Target, the tRNA-binding domain of the phenylalanine--tRNA ligase beta subunit from Buchnera aphidicola subsp. Baizongia pistaciae: SKNFERVIVGEVVERLYVNTMHNIVFLRVKLSEKKMIFSISSNDIEFSRGTKIAIATQDSKLFNNRLISMLRFKEKISEGMVCSFKDLGILNIKNKIVEICSEVPVGTDIS

Starting binder, a nanobody, with both chains numbered sequentially: EVQLVESGGGVVQPGGSLRLSCVASRITISTDNMAWYRQTPGNQRDWLATILRGGITFYADSVKGRFTVSRDNAKNTVYLQMNSLRPEDTALYYCRDSTRGYWGQGTLVTVSS

Predicted structure:
């Protein structure tokens, strides 16, 4: 199957740090009323607090069976990655993050 | 053999509306992510809209607010409602089963006064 698994809706709480050398943004993301994670994203996206995004967690499969593992930058360990159109198997479009409609609850499994 | 068959294309004036349908045979699409693309001569197929098996939708900026993708799993069908059509929407429109990688044969939409 060329589908994705264990991709859930998260809400951006805070933009923590930008690493321009690696084109990476570090985010705090709410995954439920009781769970927040540290996540990474490409630096070419706009964030505001409250933006809903698609998060691939450690056990996720992305398009073409890519598996997500924890990623360490300096002393921070990422528990998830913000998905782009390419990560969700959407073809032939400029690759940018997938924004989720505000009406979709945080924690929804979109797989 | 698996087929995705698009229909509903035609000639329409600018500002008009069309509803495209995509009926699948020999597969059940209720568990699949489905999408619409379009193509003009000499270009690759451009992504327009995706509907996930759970009903969440995404749209290209060029069609957001004008096009709506939907599905009827009981009829094994995906729809594209196209409103406020423009001459640049003229293209061959394809349905894609993104989960399985199948493409339909396309339905032609011409927007002309």
């Amino acid at each position: 199957s060329k589908n994705f698994e264990r991709v859930i809706v998260g809400e951006v709480v805070e933009r923590l740090y930008v690493n321009t050398m690696h084109n990476i943004v570090f985010l705090r993301v709410k995954l439920s009323e009781k769970k927040m994670i540290f996540s990474i994203s490409s630096n070419d996206i706009e964030f505001s607090r409250g933006t809903k995004i698609a998060i691939a967690t450690q056990d996720s499969k992305l398009f073409n069976n890519r598996l997500i593992s924890m990623l360490r930058f300096k002393e921070k360990i990422s528990e998830g990655m913000v998905c782009s159109f390419k990560d969700l198997g959407i073809l032939n479009i400029k690759n940018k993050i997938v924004e989720i409609c505000s009406e979709v609850p945080v924690g929804t499994d979109i797989s | 053999e698996v087929q995705l068959v698009e229909s509903g294309g035609g000639v329409v004036q600018p500002g008009g509306s069309l509803r495209l349908s995509c009926v699948a045979s020999r597969i059940t699409i209720s568990t699949d992510n489905m999408a619409w693309y379009r193509q003009t001569p000499g270009n690759q197929r451009d992504w327009l809209a995706t509907i996930l098996r759970g009903g969440i939708t995404f749209y290209a900026d060029s069609v957001k607010g004008r096009f709506t993708v939907s599905r009827d799993n009981a009829k094994n069908t995906v729809y594209l409602q196209m409103n406020s059509l423009r001459p640049e929407d003229t293209a061959l429109y394809y349905c894609r089963d993104s989960t399985r990688g199948y493409w339909g044969q396309g339905t032609l939409v011409t927007v002309s006064s």

The site combines a hydrophobic surface with both ends of the target chain. The binder's framework meets the target's 85–96 stretch: W47 rests on F85, I90 and I93, Y37 and R45 hydrogen-bond to L91 and N92 respectively, and D61 forms a salt bridge with K96. CDR2 covers target F4, V98, I100, V104, I110 and S111, while CDR3 lies near target S1, K2 and N3.

Nothing here has been assayed; all structures and effects on binding are computed. Each step mutates the baseline, the best binder so far.

Might the F58->W/T99->N variant be expected to bind the target more poorly?

Prediction: No; it should bind better, and it becomes the baseline. In CDR2, F58 touches target V98 and I100; the larger tryptophan also reaches F85, L88, I90 and I110. In CDR3, T99 only grazes the target, whereas asparagine hydrogen-bonds to the backbone of target S1 and leans on N3. Either mutation could supply the gain.

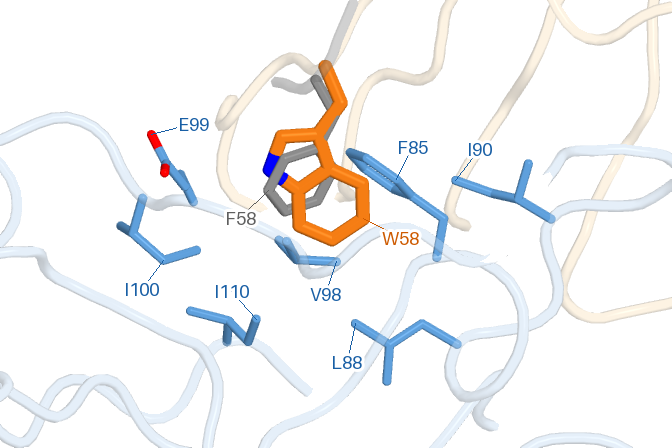
F58->W near target F85, V98 and I100, with the old side chain gray, the new one orange and target residues blue. The close-ups each come from a single predicted structure, whose polar contacts are dashed; the text goes by what most predictions agree on, which may be fewer bonds.

Which direction does modelled binding move with I29->V/G54->S/W58->L?

Prediction: Upward, and all three mutations are kept. Position 29 in CDR1 has no lasting target contact either way. Unlike glycine, S54 in CDR2 packs against target I110 and hydrogen-bonds to its backbone, and binder N99 now bonds to target K2. Leucine at 58 retains only target V98, so broad coverage there seems dispensable. The serine is a plausible contributor, but is not tested alone.

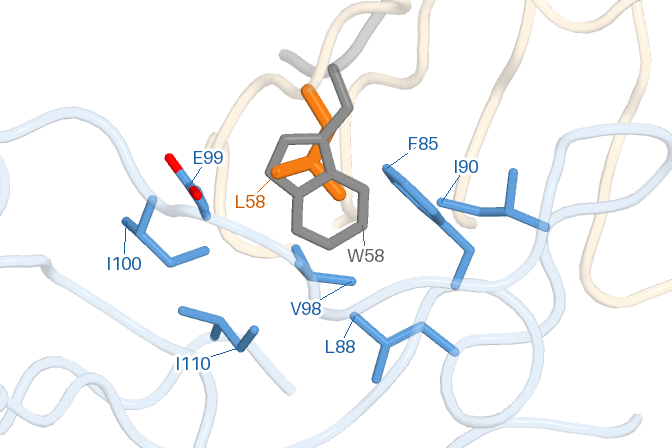
W58->L beside target L88, I90 and V98.

What consequence should R53->Q/L58->W have for binding?

Prediction: Binding becomes much weaker. In CDR2, R53 rests on target S111, while glutamine finds no stable partner. The pose shifts, tryptophan moves from leucine's place on target V98 to I100, C101, V104 and I110, and binder S54 loses target I110. Tryptophan belongs to an earlier improvement, so its effect may depend on its neighbours.

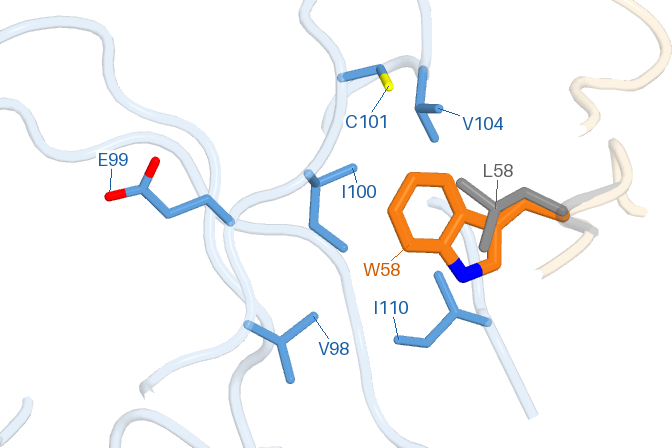
L58->W near target I100, V104 and I110, with the old binder laid onto the new pose.

Judge the R53->N/R100->K variant: does predicted binding drop?

Prediction: Yes, it drops. The shorter asparagine only skims target K2 and S111, and lysine in CDR3 gives up R100's contact with target S1. Binder N99 also loses its hydrogen bonds to target K2 and N3. Keeping a positive charge at 100 does not preserve this part of the interface.

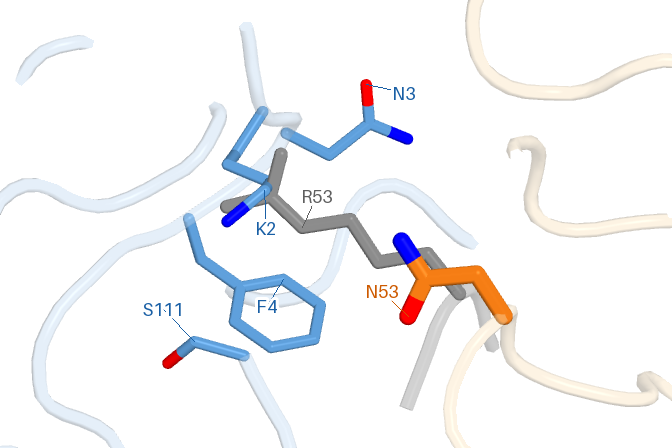
R53->N near target K2 and S111.

How is R53->Y expected to compare with the baseline?

Prediction: It probably underperforms. Tyrosine hardly reaches target S111, and binder N33 and N99 lose hydrogen bonds to target N3 and K2, despite new framework bonds elsewhere. This lone mutation suggests that arginine's long, flexible chain fits here better than a rigid ring.

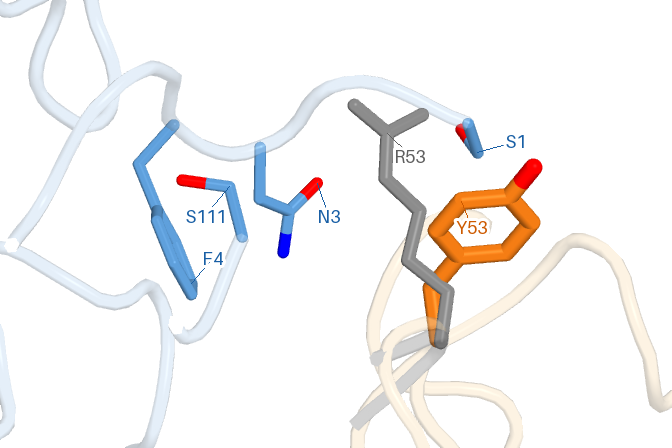
R53->Y near target N3 and S111.

What does R53->Q/S54->D do to predicted affinity?

Prediction: It lowers it sharply. The residues replaced hold target S111 and I110, and the variant has no reliable pose from which to read new contacts or apportion the loss.

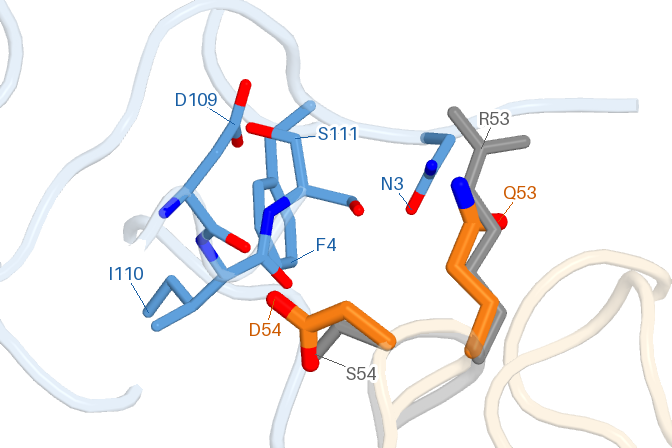
R53->Q/S54->D laid onto the baseline pose, near target D109, I110 and S111.

Might L52->M/S54->G/L58->Y be expected to bind more poorly?

Prediction: Yes, far more poorly. These CDR2 mutations replace leucines on target F4, I110 and V98 and remove the serine hydroxyl. No dependable pose emerges. The starting binder docks with glycine at 54, so that reversion alone seems an unlikely explanation.

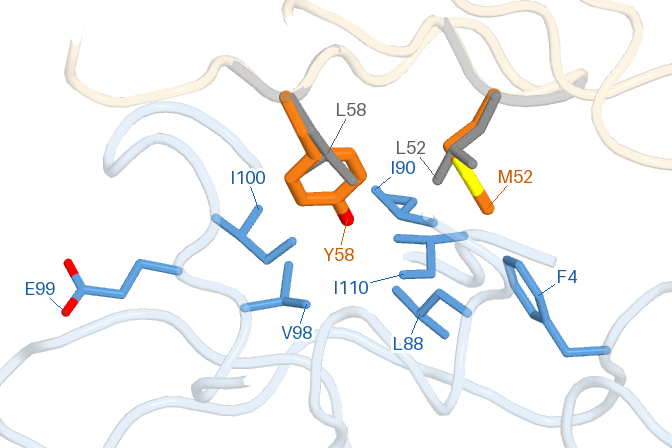
L52->M and L58->Y laid onto the baseline pose, near target F4, V98 and I110.

Which direction does computed binding move with L52->Y/R96->Y/N99->Q?

Prediction: Steeply downward. Y52 keeps leucine's contacts with target F4 and I110 and adds a backbone hydrogen bond to L88, while Y96 in CDR3 sits on target L91 as arginine does. Glutamine at 99, however, loses asparagine's bonds to target K2 and N3. Its extra length may misplace the amide, though the other mutations could also matter.

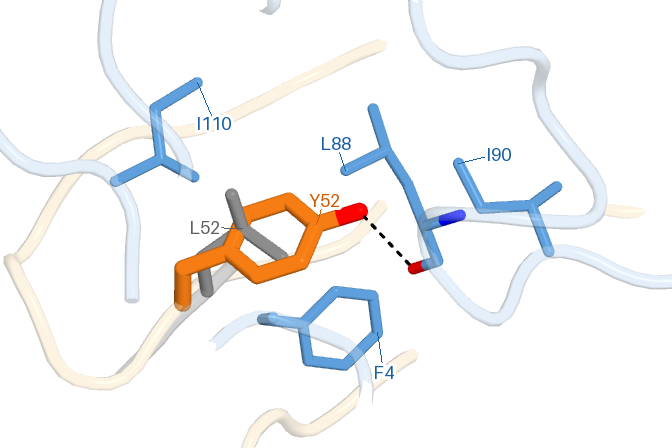
L52->Y among target F4, L88 and I110.

What consequence is expected from N99->S?

Prediction: Essentially none, and the baseline keeps N99. Serine preserves the backbone-to-backbone bond with target K2 and the bond to N3, while dropping another bond to K2. A short polar side chain appears sufficient.

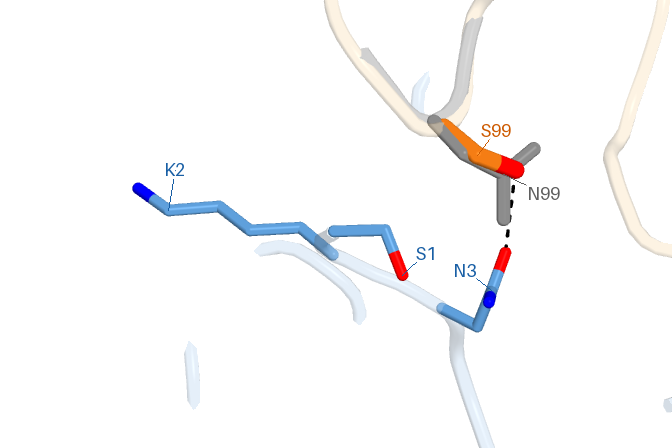
N99->S beside target S1, K2 and N3.

Judge L52->W/I56->G/R96->H: does modelled binding drop?

Prediction: Yes, heavily. Tryptophan trades target F4 for I100, glycine abandons I56's packing on target V104 and I110, and histidine only brushes target L91. The pose shifts and binder S54 leaves target I110. Adding bulk at one CDR2 position while removing it at another may spoil the hydrophobic fit.

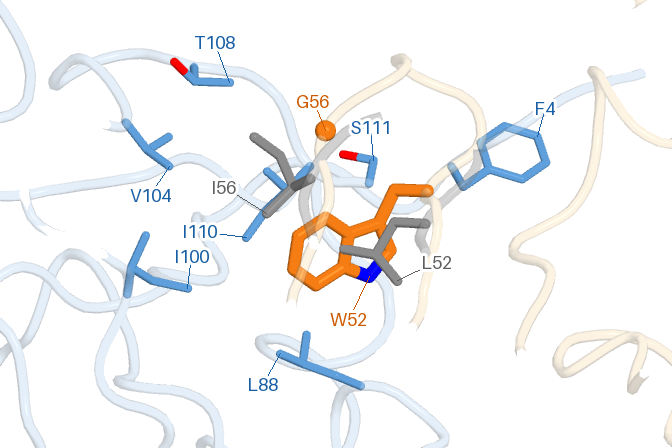
L52->W/I56->G near target F4, V104 and I110.

How should T50->V/L52->M/R96->A fare against the baseline?

Prediction: It probably underperforms by a wide margin. Valine in CDR2, like threonine, scarcely meets target I90. Methionine loses target F4 and most contact with I110, and both position 96 and binder Y37 let go of target L91. Packing thins in two places, so no single mutation can be blamed.

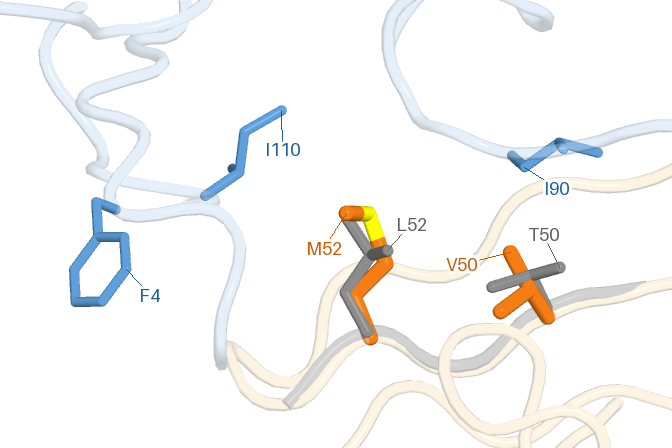
T50->V/L52->M near target F4, I90 and I110.

What does S54->E do to computed affinity?

Prediction: It lowers it greatly. Serine's packing and hydrogen bond at target I110 give way to a glancing contact with D109, and binder L52 loses target F4. Glutamate is probably too large for this spot, and the nearby acid may repel it.

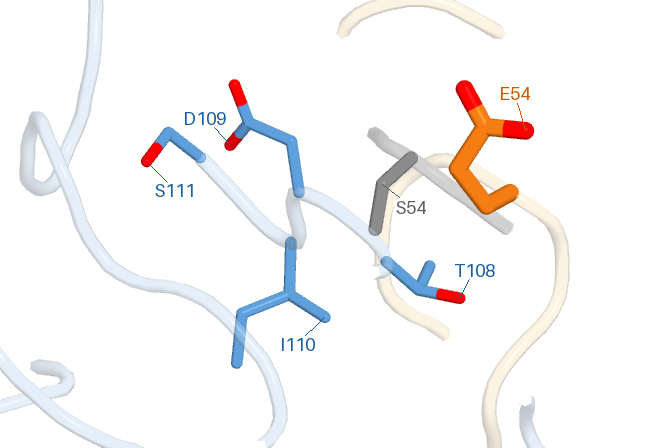
S54->E beside target D109 and I110.

Might N33->G/S54->R/I56->R be expected to bind more poorly?

Prediction: Yes, much poorer binding is expected. Glycine removes the CDR1 side chain that bonds to target N3, and long, charged arginines replace the residues on target I110 and V104. They plausibly suit that hydrophobic surface badly, but the pose is too uncertain to tell.

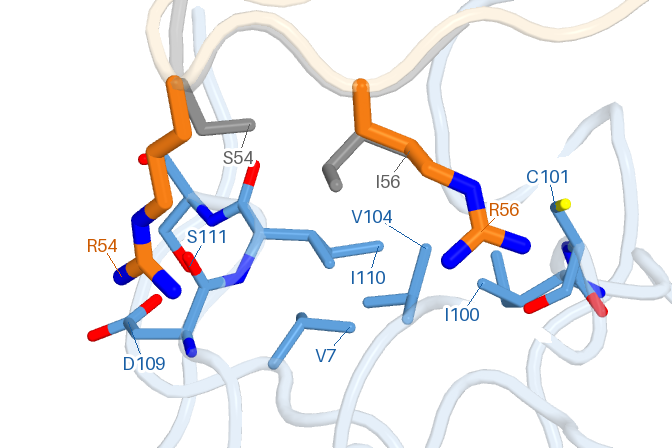
S54->R/I56->R laid onto the baseline pose, near target V104, D109 and I110.

Which direction does predicted binding move with L52->I/N99->D?

Prediction: Downward. Isoleucine keeps leucine's partners, target F4 and I110. Aspartate bonds to the backbone of target N3 but loses K2, perhaps because its side chain cannot donate a hydrogen bond. Binder Y37 also detaches from target L91, so the cause may not be local.

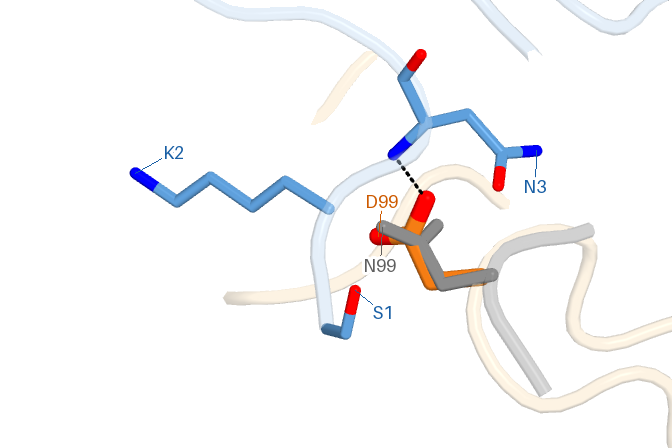
N99->D beside target K2 and N3.

What consequence should I56->D/L58->N have for binding?

Prediction: Binding becomes far weaker, with no trustworthy pose. Polar groups replace the hydrocarbon chains on target V98, V104 and I110. Burying them would likely mean shedding water without finding new partners.

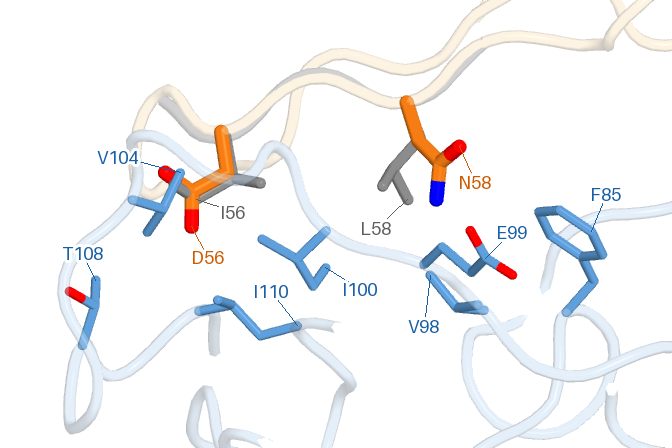
I56->D/L58->N laid onto the baseline pose, near target V98, V104 and I110.

Judge N33->D: does computed binding drop?

Prediction: No, it climbs, and D33 joins the baseline. Both side chains hydrogen-bond to target N3, though a carboxylate may be the stronger acceptor and may suit the positively charged start of the target chain. Binder W47 gains a backbone bond to target N92, while binder N99 loses its bonds to target K2. These mixed changes do not fully explain the gain.

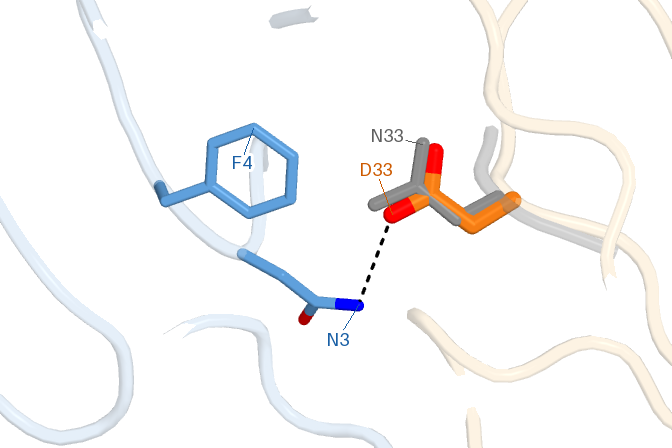
N33->D beside target N3 and F4.

How is S54->D/L58->Y/S98->L expected to compare with the baseline?

Prediction: It probably falls far short. The mutations alter the contacts with target I110 and V98 and enlarge a CDR3 residue that just reaches target N3. Without a credible pose, their separate effects stay unresolved.

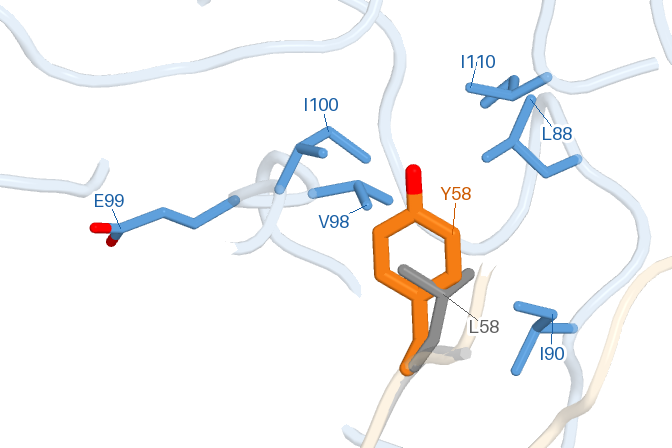
L58->Y laid onto the baseline pose, near target V98 and I100.

What does S54->D do to modelled affinity?

Prediction: It lowers it drastically. The binder docks differently, with position 54 on target F85 and I93 instead of I110. As with glutamate, a larger, acidic residue seems unable to take serine's place, which could account for the earlier losses involving D54.

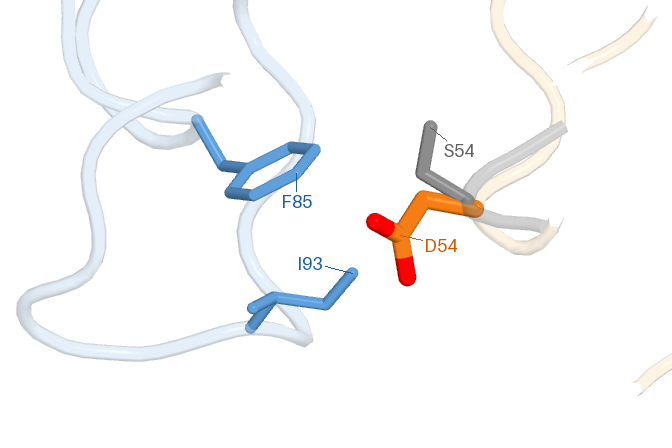
S54->D near target F85 and I93, with the old binder laid onto the new pose.

Might T50->F/S54->R/S98->V be expected to bind more poorly?

Prediction: Yes, far more poorly. Phenylalanine firms up contact with target I90, arginine still touches target I110 and bonds to the D109 and S111 backbones, and valine engages target N3 and G89. Yet binder D33 loses target N3, and binder Y37 and W47 lose target N92. The added bulk may disturb contacts that matter more.

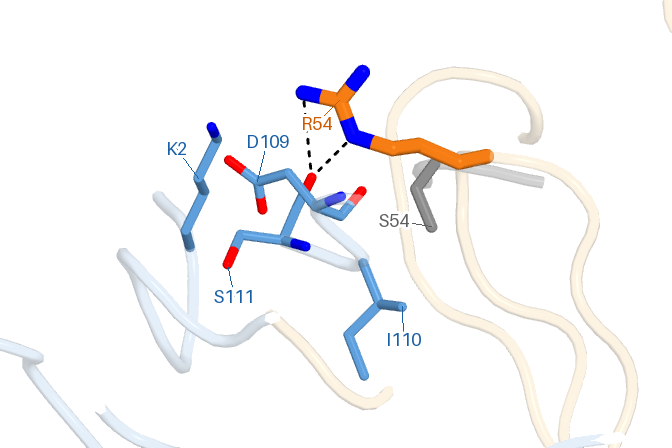
S54->R near target D109, I110 and S111.

The best design carries I29->V/N33->D/G54->S/F58->L/T99->N and is predicted to bind far better than the start, with a confidently modelled interface.

Final sequence: EVQLVESGGGVVQPGGSLRLSCVASRITVSTDDMAWYRQTPGNQRDWLATILRSGITLYADSVKGRFTVSRDNAKNTVYLQMNSLRPEDTALYYCRDSNRGYWGQGTLVTVSS

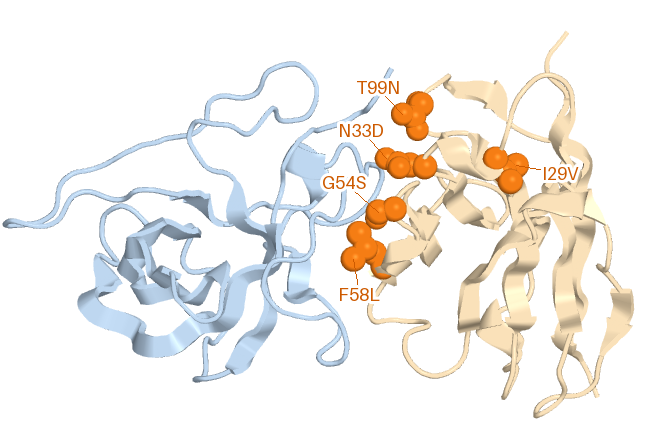
The final complex, with the target pale blue, the binder pale orange and side chains that differ from the start as orange spheres.

The predictions favor a compact hydrophobic CDR2, with binder L52 on target F4 and I110, I56 on V104 and I110, and L58 on V98, although evidence for these comes from combined mutations. Single mutations support serine at binder 54, bonded to the target I110 backbone, arginine over tyrosine at 53, and aspartate at 33 facing target N3. Binder 99 suits a short, neutral polar residue near the start of the target chain. The unmutated framework supplies the rest: W47 on target F85, I90 and I93, Y37, R45 and W47 at target N92, and D61 paired with target K96.

The predictions disfavor acids at binder 54 most clearly, and also combinations that put arginine there, replace L52, or make 56 and 58 polar. Added contacts are not expected to help when they come at the cost of the established fit.